Side-chain changes in a nanobody directed at an EthD domain-containing protein

A surface rich in alanine and glycine offers a binder few side chains to grip, leaving it to pack against methyl groups and hydrogen-bond with exposed backbone. This site, on an EthD domain-containing protein from leotiomyceta, combined such a helical surface with phenylalanines, a few charged groups and a neighbouring strand. All structures and effects on binding came from computation, not experiment.

Target sequence: MPAIITVAYPRPSGEVKFDLQYYLDKHMPLVSKTWGPSGLKSWTITEHSEGPYVIQAILQWESAGAFGTAAATEGGKEIFADVPNFTDLQPIVLTGEVKGTWSA

Starting nanobody: DVQLVESGGGLVQPGGSLRLSCAASGFTFSIIIMGWFRQAPGKEREFIGSILVSNGQTFYAVSEKGRFTISRDNSKNTLYLQMNSLRPEDTAVYYCAALARYGRRVDLYWGQGTLVTVSS

Structure prediction before any mutation:
């Protein structure tokens, strides 16, 4: 079953400290290189001008099991260790099996 | 450092059940993911399943999903693997793993393993 993993960074009460340029130029390429061979199929990043979250990452995986495997190995170590380089925000993670799609 | 200690392994007949436990302890840490792996003689270590600590969601990599269930007791910092309908092919050393954060460092920790033997 294909799966979507959503990582969302909550909007803080004060100044937003999220280095979006580093995230796009360094972190997400590391994610692609590390997890692409493990079943990550694509990612999409959104910046939100309002609402409860400032940055959202939408990760398409070939399965939830593929994500679970990849995150629990040495590759996960590198990826999670890189997070302080772009933010001190604590993200939430939503996981779901794909139950339907449509494309124009 | 995080210390992981597995227990509950042993000899079981085909069709039997076992529950493995993995107790996590150590100085202050934040566990991101815990998981179970196994390694049969002469084979590579195989992923069984994991749990994302932040939301309790479980992930399973193998067709044994229907026979194996992962759960976690947050109050005891203990990961469980319930194994039912065991087969000789399930004979392996079973390992607990945890991805944990200490400040800016993230490390992957392994237990020493517990042997499960399934034979008549």
């Amino acid at each position: 079953m294909p799966a979507i993993i959503t990582v969302a960074y909550p909007r803080p009460s004060g100044e937003v400290k999220f280095d979006l340029q580093y995230y796009l130029d360094k972190h997400m390429p590391l994610v692609s290189k590390t997890w692409g061979p493990s079943g990550l199929k694509s990612w999409t990043i959104t910046e939100h001008s309002e609402g409860p979250y400032v940055i959202q990452a939408i990760l398409q995986w070939e399965s939830a099991g593929a994500f679970g495997t990849a995150a629990a190995t040495e590759g996960g170590k590198e990826i999670f260790a890189d997070v302080p380089n772009f933010t001190d925000l604590q993200p939430i993670v939503l996981t779901g099996e794909v139950k339907g799609t449509w494309s124009a | 450092d995080v210390q992981l200690v597995e227990s509950g392994g042993g000899l079981v007949q085909p069709g039997g059940s076992l529950r493995l436990s993995c107790a996590a302890s150590g100085f202050t840490f934040s566990i991101i993911i815990m998981g179970w792996f196994r390694q049969a003689p002469g084979k590579e270590r195989e992923f069984i399943g994991s749990i994302l600590v932040s939301n309790g969601q479980t992930f399973y990599a193998v067709s044994e999903k229907g026979r194996f269930t992962i759960s976690r007791d947050n109050s005891k910092n203990t990961l469980y693997l319930q194994m039912n309908s065991l087969r000789p092919e399930d004979t392996a050393v079973y390992y607990c793993a945890a991805l944990a954060r200490y400040g800016r460092r993230v490390d992957l920790y392994w237990g020493q393993g517990t042997l499960v033997t399934v034979s008549s």

Numbering was sequential along each chain rather than by an antibody scheme. The binder's CDR1 and CDR3 loops lay against the helical surface, while CDR2 reached the strand. All mutations were in the binder, and each variant was built on and compared with the template, meaning the best design so far.

The combination N55->V, F59->H and L99->E was predicted to weaken binding greatly. In CDR2, N55 had hydrogen-bonded to the backbone of target V93, and F59 had covered target A64, F67, G68 and T95. In CDR3, L99 had rested against target G76, K77 and F80. No reliable complex emerged, perhaps because a hydrogen-bonding amide was removed while nonpolar contacts became polar.

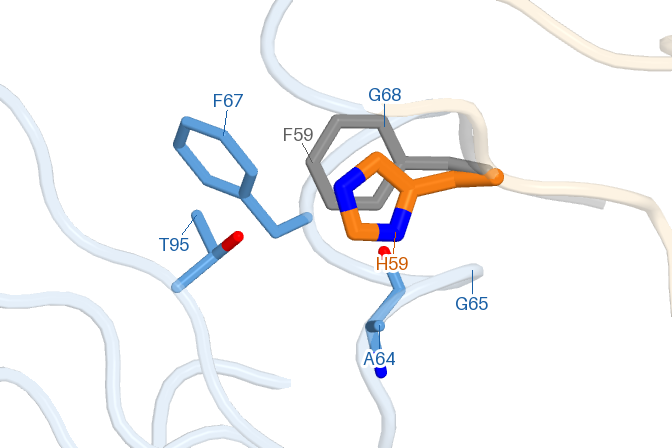
F59->H on the template pose near target A64, F67, G68 and T95, with the old side chain gray, the new one orange and target residues blue. The close-ups each come from a single predicted structure, whose polar contacts are dashed; the text counts only contacts that most of the models share.

A large loss of affinity was expected from L99->P, R101->F and D107->E, all in CDR3. R101 had hydrogen-bonded to the backbone of target F80, and D107 had formed a salt bridge with target K77. The variant could not be placed with confidence. Phenylalanine cannot supply arginine's side-chain hydrogen bond, and proline may have distorted the loop.

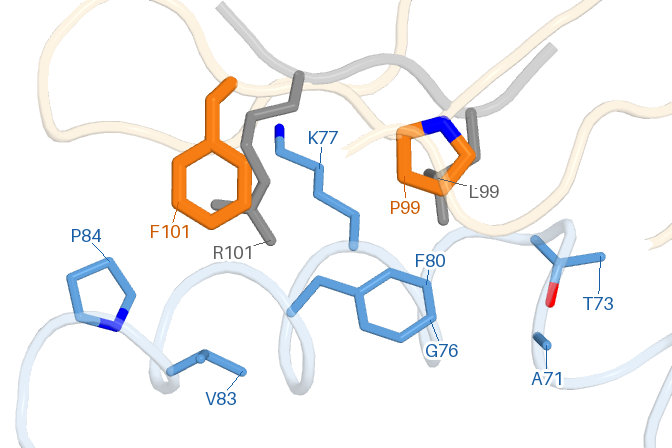
L99->P and R101->F near target G76, K77, F80 and P84.

Together, I33->N, L99->D and V106->Y were predicted to impair binding severely. I33 in CDR1 had touched target A71 and A72, while V106 in CDR3 had met target K77, F80 and A81. The new geometry was uncertain, but burying an amide and a carboxylate in place of hydrocarbon was plausibly costly.

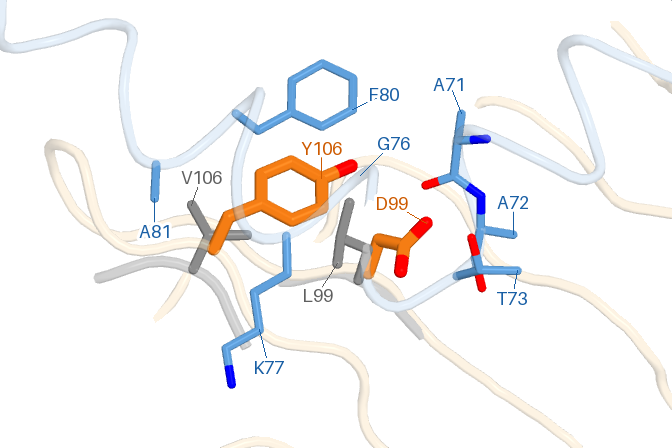
L99->D and V106->Y on the template pose beside target K77, F80 and A81.

The variant carrying F59->I, D107->K and L108->Q was expected to have reduced affinity. I59 lost contact with target G68, and K107 only grazed target K77, with like charges replacing the salt bridge. In CDR3, Q108 kept leucine's contact with target T73 and traded target E74 for a hydrogen bond to the backbone of target A72, which apparently did not compensate.

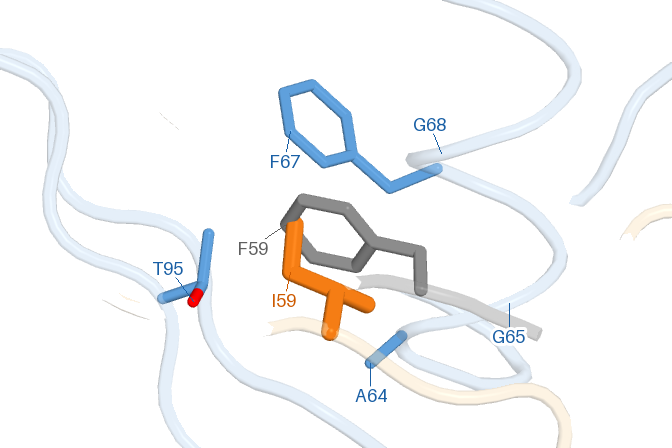
F59->I beside target A64, F67, G68 and T95.

Weaker binding was predicted for Q57->Y, F59->W and R104->S. In CDR2, Y57 leaned on target L94 instead of hydrogen-bonding to target T95, and W59, despite its larger ring, lost target A64 and G68. In CDR3, S104 gave up arginine's contacts with target P84 and N85 and scarcely reached target A81.

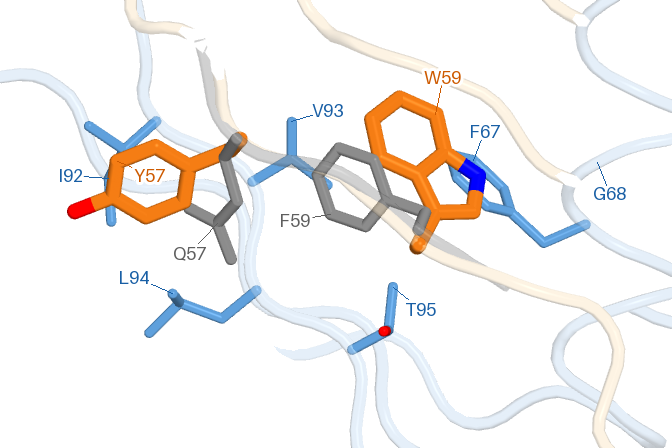
F59->W and Q57->Y near target F67, L94 and T95, with the template laid onto the new pose.

S54->A alone was predicted to leave binding essentially unchanged. Neither side chain at this CDR2 position made a lasting contact with the target, so the hydroxyl appeared dispensable. The template was kept as it was.

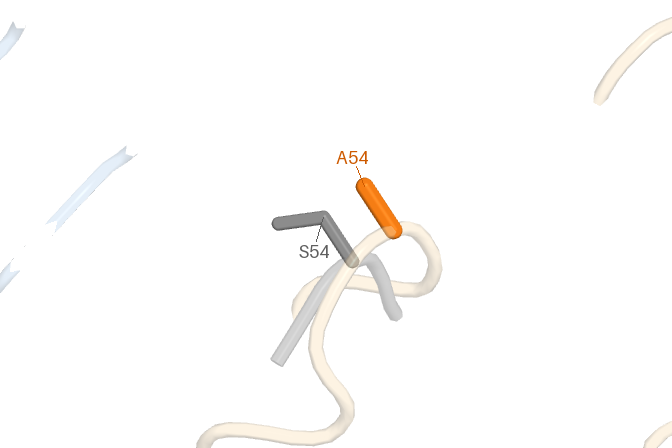
S54->A, with no target residue close enough to be drawn.

I32->Y, F59->R and R104->N were expected to reduce affinity sharply. I32 in CDR1 had packed against target F80, but the variant gave no dependable arrangement for comparison. Tyrosine may have crowded that contact, or arginine may have brought charge onto the largely nonpolar patch beneath binder F59.

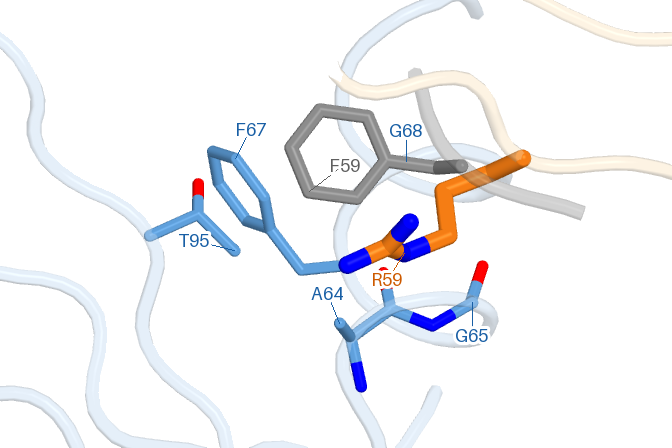
F59->R beside target A64, F67, G68 and T95.

The single mutation I32->V was predicted to weaken binding. Valine still touched target F80, so the contacts alone did not explain the result. Being one carbon smaller, it may have fitted less snugly against the ring.

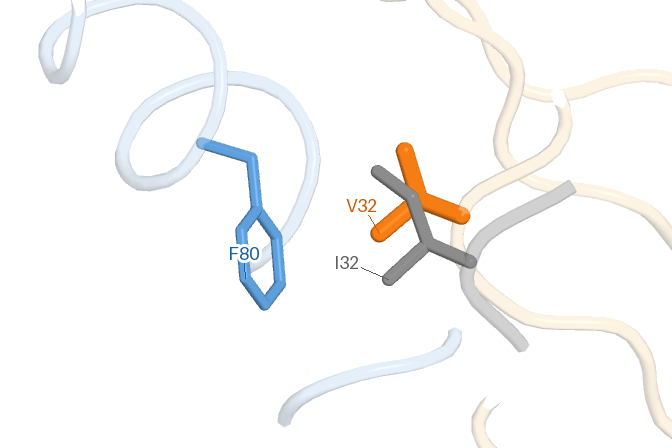
I32->V beside target F80.

With F59->I, L99->I and R101->Y, affinity was expected to fall. I59 lost target A64 and G68, while I99 kept target F80 but exchanged target G76 and K77 for A72. Y101 made no steady contact where arginine had bonded to the target backbone. Any of these losses could have contributed.

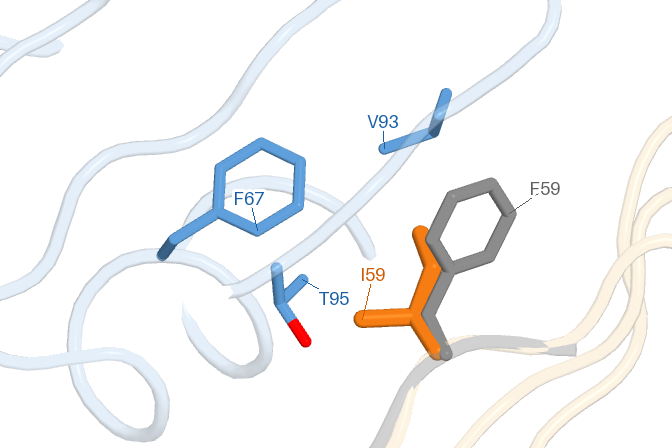
F59->I near target F67, V93 and T95, with the template laid onto the new pose.

L52->D, R104->A and V106->W were predicted to impair binding greatly. L52 in CDR2 had lain against target V93, a poor partner for a carboxylate. Alanine lacked the reach of R104, and tryptophan may have overfilled the space of V106, although no trustworthy complex was available to check either idea.

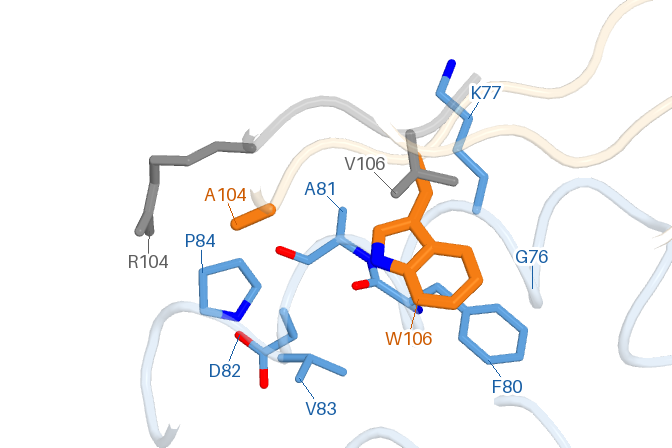
V106->W and R104->A on the template pose near target K77, F80, A81 and P84.

On its own, D107->I was expected to reduce affinity drastically. It removed the carboxylate that had paired with target K77, and the binder no longer had a well-defined placement. This suggested that the charge pair mattered in this template, although an effect on the shape of CDR3 was also possible.

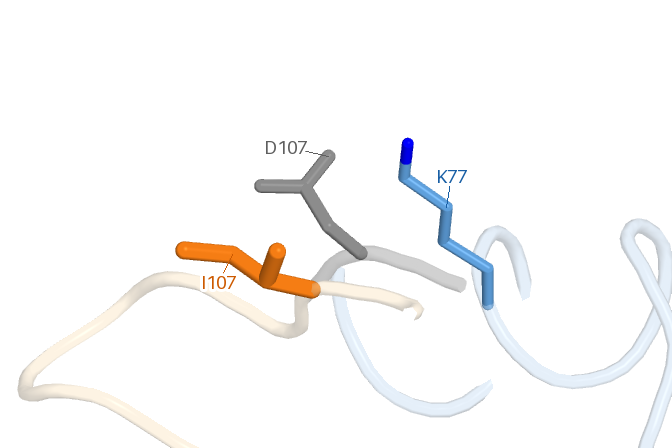
D107->I beside target K77.

Introducing I33->F, F59->V and V106->Y was predicted to weaken binding. F33 lost target A72, V59 lost target F67 and G68, and Y106 retained only target F80. The binder shifted, gaining a salt bridge from its K65 to target E97 but drawing its I32 and R101 out of their interactions with target F80. The new rings may have been too bulky for the original fit.

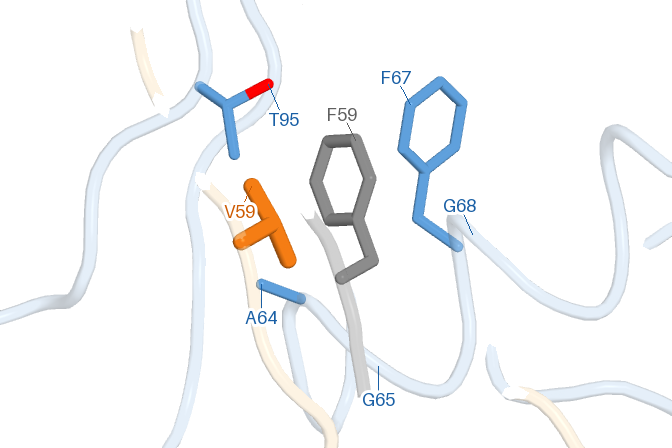
F59->V beside target A64, F67, G68 and T95.

Much lower affinity was expected for S50->T, V106->M and L108->A. S50 in CDR2 had only brushed target G68, whereas L108 had covered target T73 and E74. The binding mode was unresolved, leaving lost packing at binder position 108 and crowding at the other positions as possible causes.

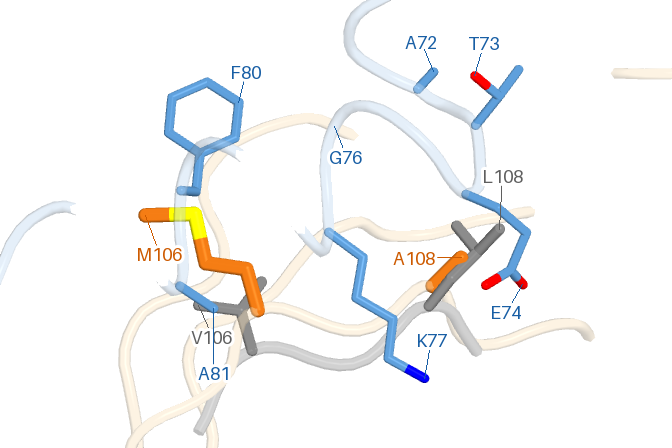
V106->M and L108->A on the template pose near target T73, E74, K77 and F80.

I33->V, S54->A and L99->I were predicted to strengthen binding. V33 kept target A72 but released A71, while I99 added target A72 to leucine's contacts with target G76, K77 and F80. A54 still had no steady partner. Because L99->I had also appeared in an unfavourable variant, any benefit may have depended on its neighbours or been masked there. All three mutations entered the template.

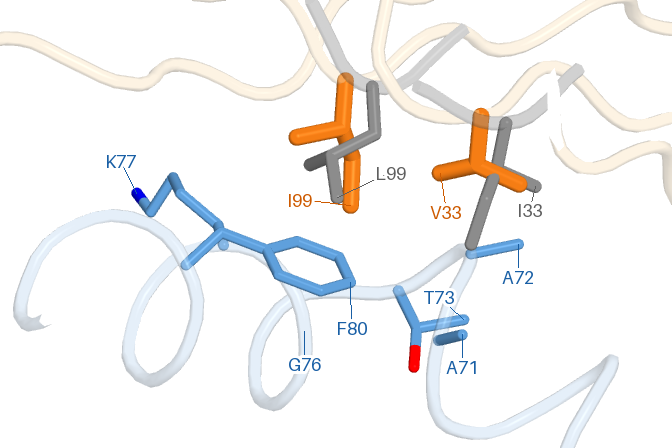
L99->I and I33->V near target A71, A72, G76, K77 and F80.

Q57->N was expected to enhance affinity. The shorter amide left target T95 to pack against target V93 and hydrogen-bond to its backbone. Binder N55 moved its own bond from that backbone to the backbone of target P91, and binder V33 gained contact with target F80 as binder V106 lost it. Removing a methylene apparently let CDR2 fit the strand better, and this variant became the template.

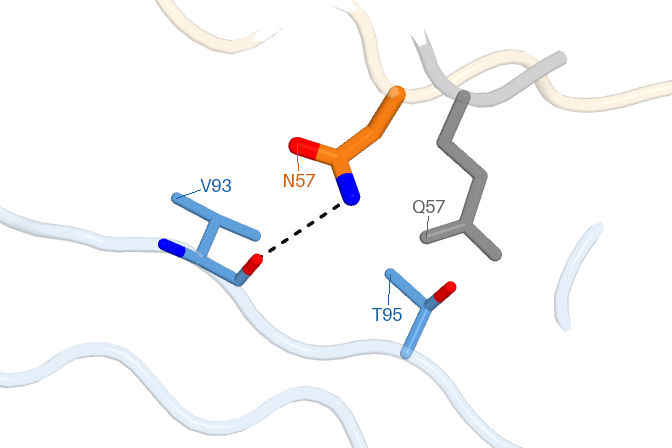
Q57->N beside target V93 and T95.

R101->M alone was predicted to weaken binding severely. Arginine had bonded to the backbone of target F80 and rested on target P84, whereas methionine, long but unable to donate a side-chain hydrogen bond, held neither. The hydrogen bonds of binder N55 and N57 also reverted to those positions' earlier partners, suggesting that R101 helped position the wider interface.

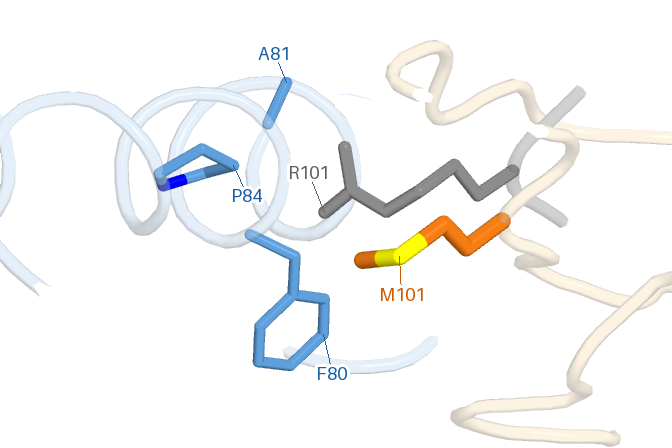
R101->M beside target F80, A81 and P84.

A steep drop in affinity was expected from S50->Y, A54->D and R101->S. Y50 preserved serine's hydrogen bond to the backbone of target G68 and packed on target G68 and A71, while D54 settled against target Q90. However, S101 lost arginine's contacts, the binder shifted, and its I32 and V33 left target F80 and A72, respectively. The added contacts apparently could not make up for those lost.

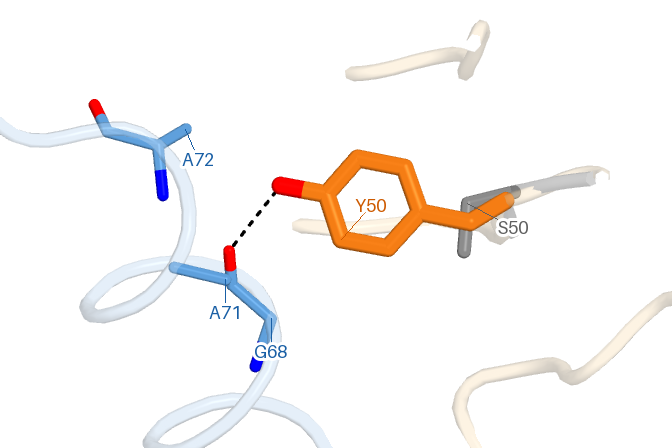
S50->Y near target G68, A71 and A72, with the template laid onto the new pose.

The set L52->N, N55->P and R101->L was predicted to impair binding greatly. No convincing placement was found. Proline and leucine could not reproduce the side-chain hydrogen bonds to the backbones of target P91 and F80, and N52 probably suited target V93 less well than leucine had.

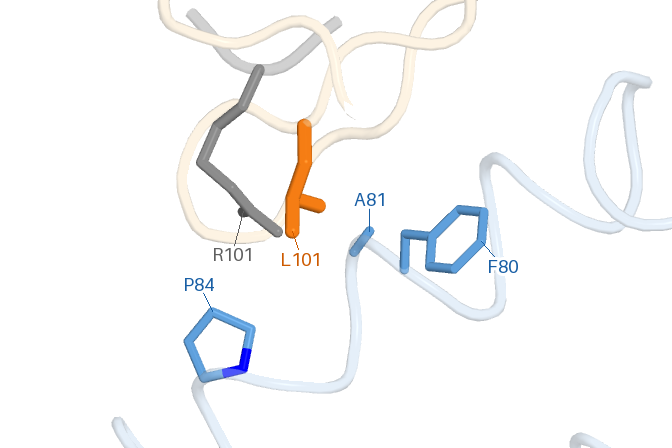
R101->L on the template pose beside target F80, A81 and P84.

M34->Q, N55->E and Y102->S were predicted to improve binding. E55 stayed against target V93 and replaced the bond to the backbone of target P91 with one to target Q90, whose amide can donate to a carboxylate. Binder positions 34 in CDR1 and 102 in CDR3 had no steady target contact before or after, but indirect effects could not be excluded. All three mutations were retained.

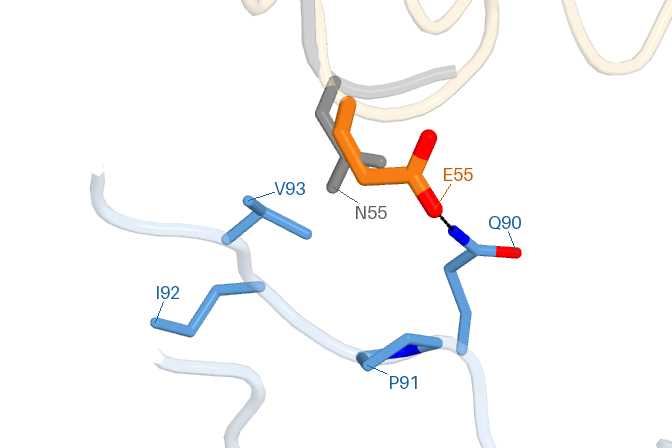
N55->E beside target Q90, P91, I92 and V93.

This variant was the best overall and was predicted to bind far more strongly than the starting nanobody. It carried I33->V, M34->Q, S54->A, N55->E, Q57->N, L99->I and Y102->S.

Final sequence: DVQLVESGGGLVQPGGSLRLSCAASGFTFSIIVQGWFRQAPGKEREFIGSILVAEGNTFYAVSEKGRFTISRDNSKNTLYLQMNSLRPEDTAVYYCAAIARSGRRVDLYWGQGTLVTVSS

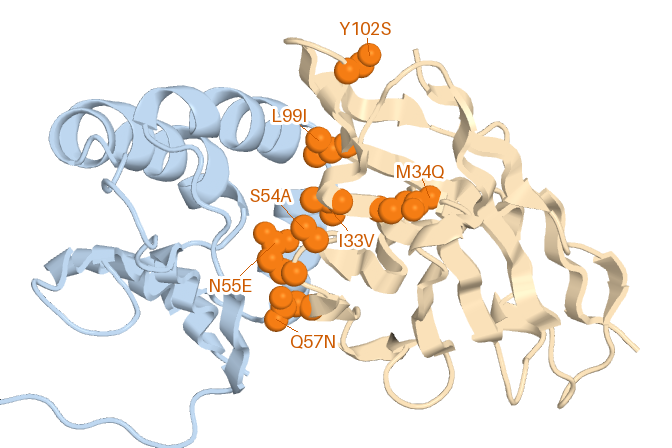
The final complex, with the target pale blue, the binder pale orange and side chains that differ from the start as orange spheres.

Over the helical surface, the predictions favoured closely fitted aliphatic side chains: binder I32, V33 and I99 around target F80, with V106 and L108 alongside. Binder F59 spanned the patch around target F67 and G68, while framework F37 and F47 added aromatic packing. Along the strand they favoured binder L52 and the short amide of N57 against target V93, with binder E55 reaching target Q90, although E55 was never tested alone. In CDR3 they favoured R101 as a donor to the target backbone and supported keeping D107, although its salt bridge was not among the final contacts.

The predictions argued most directly against shortening binder I32 or making R101 or D107 nonpolar. From combined mutations only, they also disfavoured replacing F59, putting an acid or proline at position 99, making position 52 polar and enlarging V106.